Substitutions in a minibinder directed at a histidine kinase

A methionine opens the target chain, a histidine kinase or one domain of it, and offers a flexible, nonpolar side chain at one end of the site. The site continues along the first helix and takes in a pair of glycines and the surroundings of a phenylalanine.

Target sequence: MNQVDILYSLLNDVVSDINHRFRSSLVLNQQKVTKKHISLSGANGRLWVSPSIGGYDVSVSGKSLENELVPTLTSYFGRGPDGYKQKNVNKGFKHQPFWRTKDFQNVQAVCEMYVKTAK

Starting binder, 72 residues: SEEEEAEAFARRLASGGMTLEELFVILELLQRALPTTNSPKVKRKAFRWIAAVKRQIRRVAKRLGVDVEFHN

The two are predicted to dock like this:
């Protein structure tokens, strides 16, 4: 049992509440191979969440979702991405923008912005 | 129930063979979430699970003969 398992359980409660309030069908997944990342899947792409030193990393993949959600996240956090993560898959994948936050409520807010963007 | 989930979590902690370092890493994540969440459900889970992790830490520390302190 590690921090990702704990974060998954907390996010499951968040996603359950979001799905109820917004009548959405978001699916929460833990990455099968590395077990280091959790994703929230919808129609337009994926939101990724992982524990980091002192906080949480949230990142976005999928070109439609990046175009819509990255500006929203930039406005919400008041800054551009804190860095870029390489997807843990085959060659050819691009770096994914991420923000790092110490506050769990920011992770919750990002999940809500994702749902609202997915319409 | 939430009580049954917390007891199941406590049993997994006790059976997992976790070190003090591993237990403190889990405690840190839970303690970070508790004051910074606005979800009542997440607050209740974090509160109960923090209590379970602290009990396990005390158990392991007693077995090792080590003193521990908690910072809220």
């Amino acid at each position: 049992m590690n921090q990702v398992d704990i974060l998954y359980s907390l996010l499951n409660d968040v996603v359950s509440d979001i799905n109820h309030r917004f009548r959405s069908s978001l699916v929460l997944n833990q990455q099968k191979v590395t077990k280091k990342h959790i994703s929230l899947s919808g129609a337009n792409g994926r939101l990724w969440v992982s524990p980091s030193i002192g906080g949480y990393d949230v990142s976005v993949s999928g070109k439609s979702l990046e175009n819509e959600l990255v500006p929203t996240l930039t406005s919400y956090f008041g800054r551009g991405p804190d860095g870029y993560k390489q997807k843990n898959v085959n060659k050819g994948f691009k770096h994914q923008p991420f923000w790092r936050t110490k506050d769990f409520q920011n992770v919750q807010a990002v999940c809500e912005m994702y749902v609202k963007t997915a319409k | 129930s939430e009580e049954e989930e917390a007891e199941a979590f406590a049993r997994r902690l006790a059976s997992g063979g976790m070190t003090l370092e591993e237990l403190f890493v889990i405690l840190e994540l839970l303690q970070r979430a508790l004051p910074t969440t606005n979800s009542p459900k997440v607050k209740r889970k974090a509160f109960r699970w923090i209590a379970a992790v602290k009990r396990q830490i005390r158990r392991v520390a007693k077995r090792l003969g080590v003193d521990v302190e908690f910072h809220n």

Every outcome below, like every structure, comes from computational prediction rather than measurement. Each design makes one substitution in the binder and is compared with the current lead, initially the starting sequence.

With tyrosine in place of Arg32, the modelled interface deteriorates sharply. This helix 2 arginine lies against the target's Gly54, Gly55 and Tyr56 and hydrogen-bonds to the Gly54 backbone. The tyrosine design cannot be placed reliably, perhaps because a rigid ring cannot follow that surface as a long, flexible side chain does.

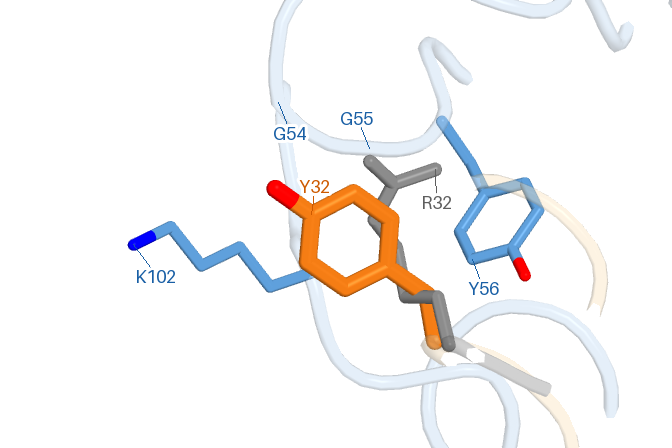
Tyrosine (orange) in place of Arg32 (gray), with target residues Gly54, Gly55, Tyr56 and Lys102 in blue. Here and below, any dashes link polar atoms that lie close in one sampled model; the description keeps to bonds found in a majority of the models.

Leucine in place of Phe9 causes a large deterioration. From helix 1, the phenylalanine covers the target's Met1 and Ile6. No dependable binding arrangement emerges with leucine, which suggests that this nonpolar patch needs the ring's breadth as well as its hydrophobicity.

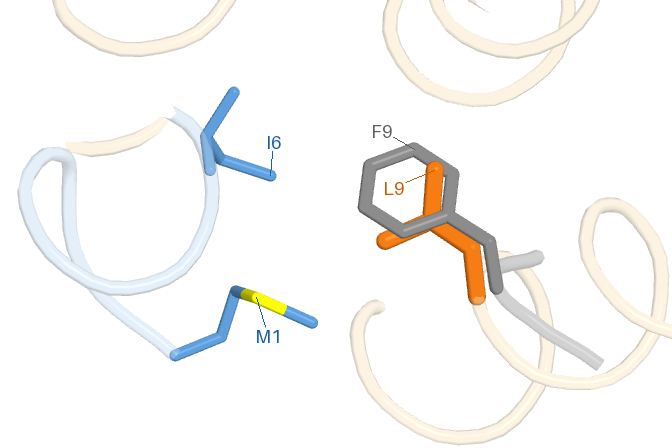
Leucine in place of Phe9, beside target Met1 and Ile6.

Isoleucine in place of Val25 improves the modelled interface, and this design becomes the current lead. Either residue, on helix 2, rests against the target's Gln3 and hydrogen-bonds to it through the binder's backbone. The unchanged contacts do not explain the gain.

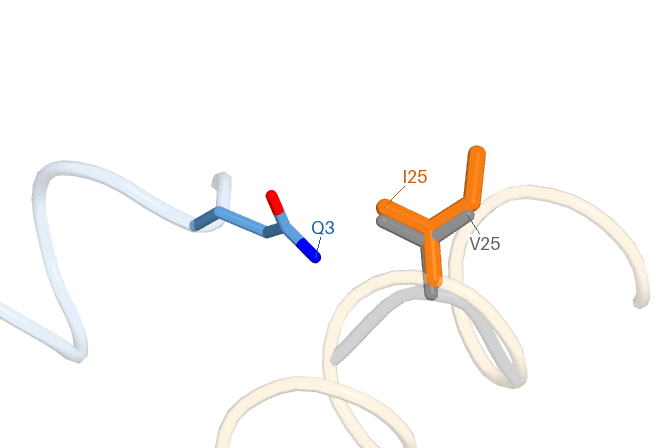
Isoleucine in place of Val25, beside target Gln3.

With leucine in place of His71, the modelled interface improves, and the substitution is carried forward. The position lies in the binder's C-terminal tail, where neither residue keeps steady contact with the target, so any effect is presumably indirect.

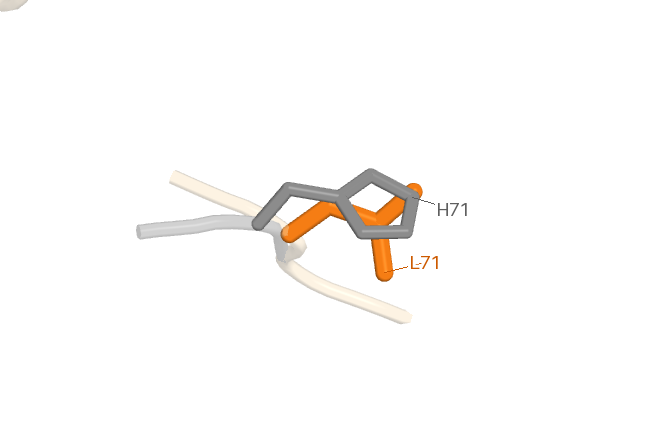
Leucine in place of His71, with no target residue near enough to draw.

Alanine in place of Arg32 makes the modelled interface deteriorate greatly. In the current lead, arginine lies against target Gly54 and Tyr56, whereas alanine holds no lasting contact. Binder Ile25 also loses its backbone hydrogen bond to target Gln3, and binder Leu29 its contact with target Leu7. The arginine may therefore help seat much of helix 2.

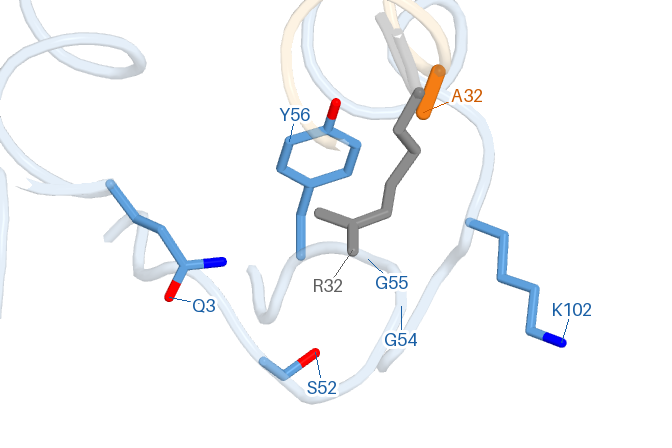
Alanine in place of Arg32, with target Gln3, Ser52, Gly54, Gly55, Tyr56 and Lys102.

Proline in place of Arg12 brings a severe deterioration. The arginine leans on the target's Met1, while the proline design yields no trustworthy complex. Proline lacks the amide hydrogen needed within a helix and probably distorts helix 1, which also presents Phe9 and Leu13 to the target.

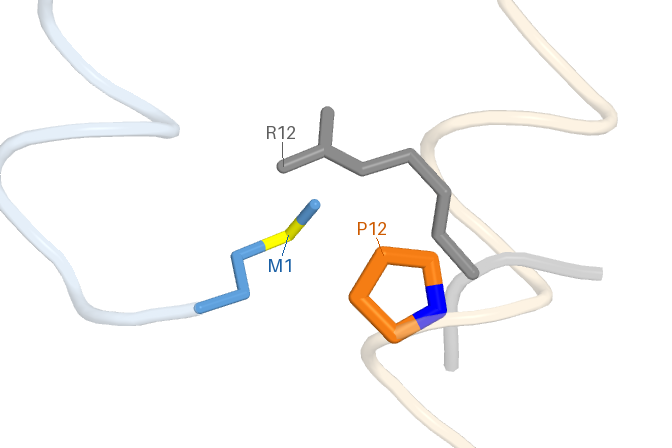
Proline in place of Arg12, near target Met1.

Given serine in place of Asn38, the modelled interface deteriorates markedly. In the loop between helices 2 and 3, asparagine touches target Gln105 and hydrogen-bonds to target Gln108. Serine bonds to Gln105 instead, through both backbone and side chain. The new bonds apparently do not compensate for the lost link to Gln108.

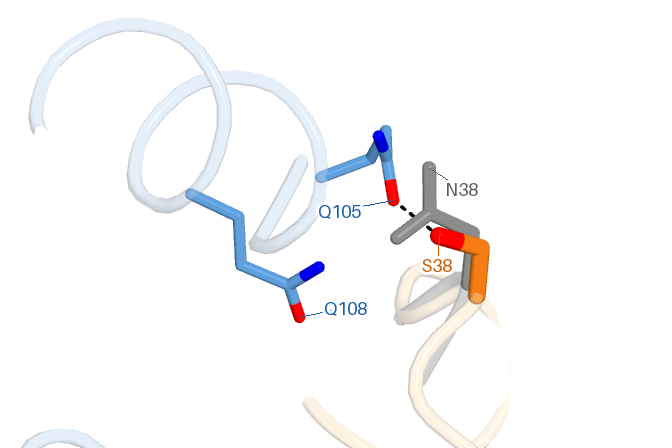
Serine in place of Asn38, with target Gln105 and Gln108.

Serine in place of Arg12 leaves the modelled interface essentially unchanged, and the current lead keeps arginine. Serine only grazes the target's Met1, so the arginine's contact there seems dispensable. This supports reading the proline result as a backbone effect.

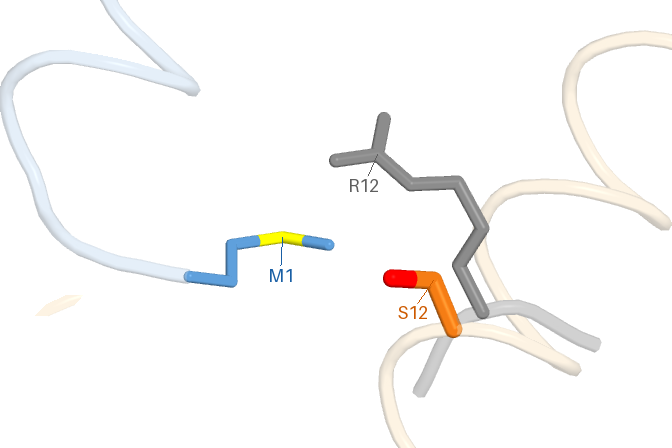
Serine in place of Arg12, near target Met1.

With glycine in place of Ile25, the modelled interface improves, and the current lead now carries Gly25 and Leu71. Side-chain contact with target Gln3 disappears, but the backbone hydrogen bond survives, so a side chain appears unnecessary here. The contacts do not reveal why isoleucine ranks above valine and glycine above both.

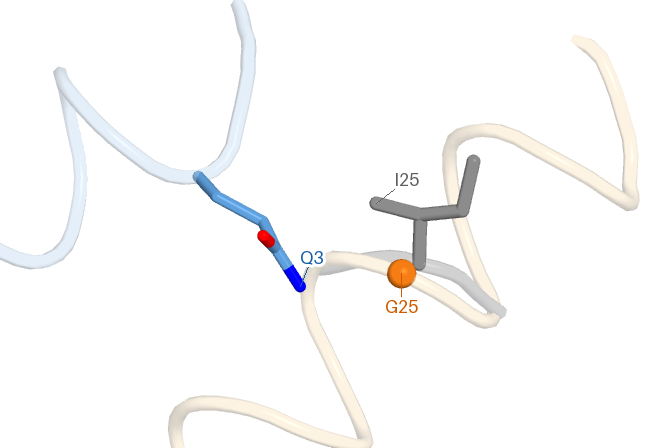
Glycine in place of Ile25, beside target Gln3.

Histidine in place of Asn38 produces a steep deterioration. Histidine rests on target Gln105 and bonds to it through the binder's backbone, but the bond to target Gln108 is gone. Binder Ile26 also loses contact with target Asn2, and binder Lys45 its bond to the backbone of target Ser9. As with serine, the result suggests that asparagine's amide has the length and geometry to engage Gln108.

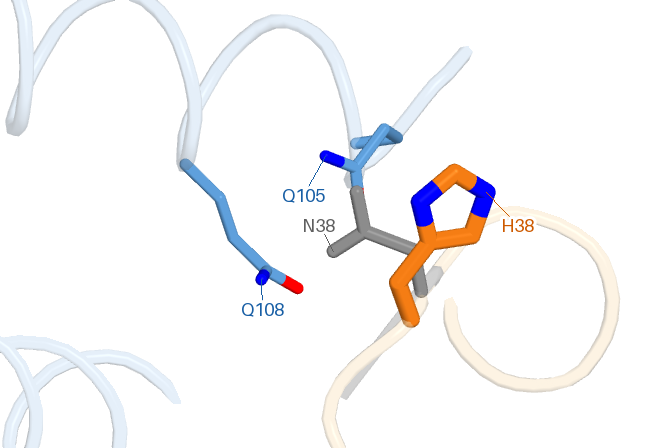
Histidine in place of Asn38, with target Gln105 and Gln108.

For glycine in place of Leu30, the modelled interface deteriorates heavily. Leucine sits against the target's Ile6, and without it the binder's position becomes uncertain. Glycine removes nonpolar cover and may also loosen helix 2, although its acceptance at position 25 points more toward the missing side chain.

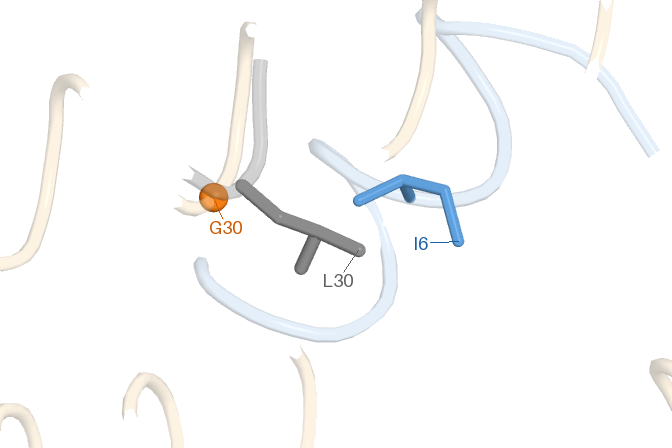
Glycine in place of Leu30, beside target Ile6.

Methionine in place of Thr36 leads to a major deterioration. This loop threonine touches target Asp103, hydrogen-bonds to the backbone of target Phe104 and pairs backbone to backbone with target Gln105. The methionine design has no reliable predicted placement. A longer side chain without a hydroxyl plausibly disrupts this close polar fit.

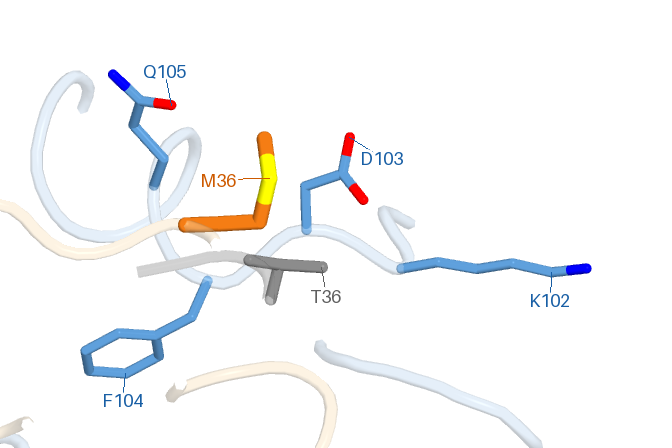
Methionine in place of Thr36, with target Lys102, Asp103, Phe104 and Gln105.

With tyrosine in place of Ala33, the modelled interface deteriorates drastically. The alanine methyl, on helix 2, meets the ring of target Phe104. No convincing complex is predicted with tyrosine, most likely because there is too little room for it.

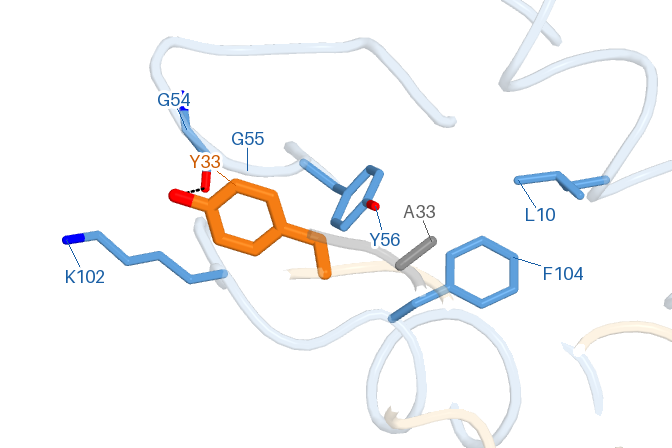
Tyrosine in place of Ala33, among target residues including Leu10, Tyr56 and Phe104.

Arginine in place of Lys45 holds the modelled interface about level and is not carried forward. From helix 3, lysine hydrogen-bonds to the side chain and backbone of target Ser9, lies along target Leu10 and forms a salt bridge with target Asp13. Arginine touches all of these and keeps the salt bridge without the Ser9 bonds, suggesting that length and positive charge matter most.

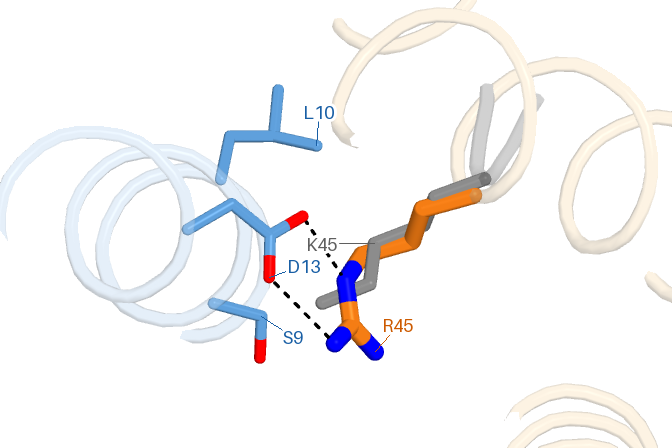
Arginine in place of Lys45, with target Ser9, Leu10 and Asp13.

Phenylalanine in place of Ile26 makes the modelled interface deteriorate. This helix 2 isoleucine fits against the target's Met1, Asn2 and Ile6. Phenylalanine keeps those partners and adds target Gln3, while binder Arg32 gains contact with target Lys102. The added contacts do not account for the decline, though the ring may fit less well than a compact, branched side chain.

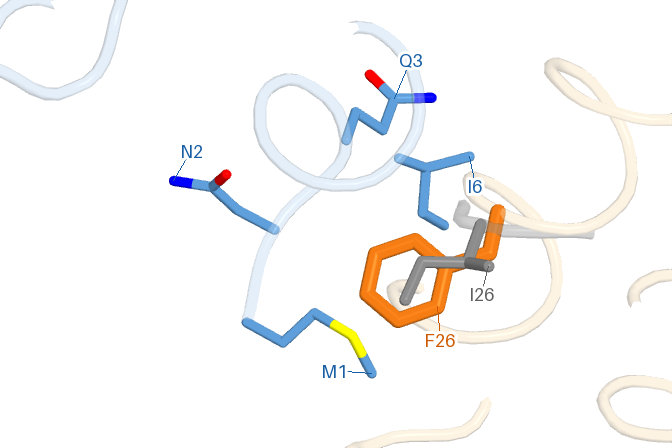
Phenylalanine in place of Ile26, with target Met1, Asn2, Gln3 and Ile6.

With threonine in place of Lys45, the deterioration is large. Where lysine engages target Ser9, Leu10 and Asp13, the threonine design cannot be positioned with confidence. Short and uncharged, threonine cannot form the salt bridge that lysine and arginine share, which probably explains the difference.

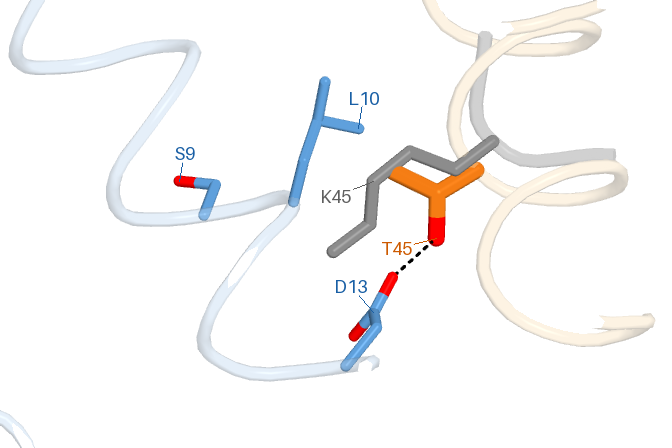
Threonine in place of Lys45, with target Ser9, Leu10 and Asp13.

Tyrosine in place of Ile26 causes the modelled interface to deteriorate sharply. It retains isoleucine's partners, adds target Gln3 and hydrogen-bonds to the backbone of target Met1 and Asn2. However, binder Leu13 and Met18 lose contact with Met1, and binder Lys41 loses its salt bridge to target Asp13. Both aromatic substitutions may crowd this spot, with the hydroxyl perhaps also drawing the target's N terminus away from its nonpolar partners.

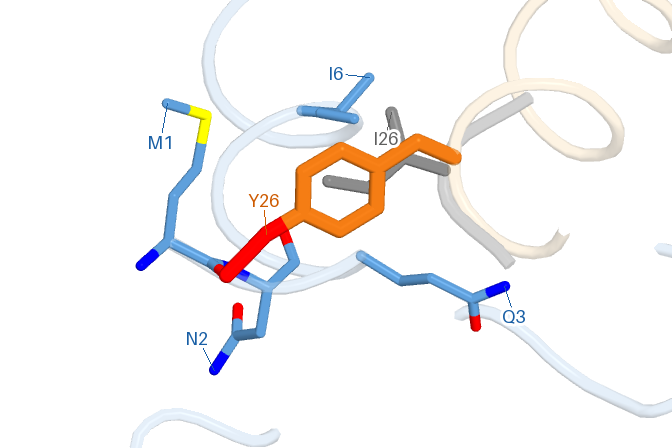
Tyrosine in place of Ile26, with target Met1, Asn2, Gln3 and Ile6.

The best design of the series has glycine in place of Val25 and leucine in place of His71. Its modelled interface is greatly improved over the start and is predicted with confidence.

Final binder: SEEEEAEAFARRLASGGMTLEELFGILELLQRALPTTNSPKVKRKAFRWIAAVKRQIRRVAKRLGVDVEFLN

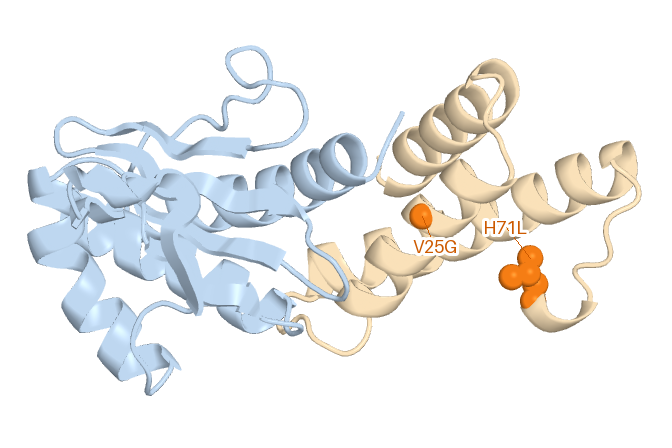
The final complex, with the target pale blue, the binder pale orange and the positions that differ from the start shown as orange spheres.

Against this target, the predictions favor nonpolar cover for its Met1 and Ile6, supplied by an aromatic ring at binder position 9, a branched aliphatic residue at 26 and leucine at 30. Binder Leu13, Met18, Leu29 and Trp49 complete that surface but are not varied here. The predictions also favor arginine at 32 against the target's Gly54 to Tyr56, and a small residue at 33 facing its Phe104. The preferred polar anchors are binder Thr36 on the target's backbone, binder Asn38 on its Gln108, and a long, positively charged residue at 45 opposite its Asp13.

Binder position 12 tolerates serine, while glycine at 25 and leucine at 71 are favored for reasons the contacts leave open. The predictions disfavor proline at 12, aromatic bulk at 26 or 33, tyrosine at 32, shorter side chains at 9, 30, 32 or 45, and loop substitutions that give up the hydrogen bonds of Thr36 or Asn38, even when new contacts form in exchange.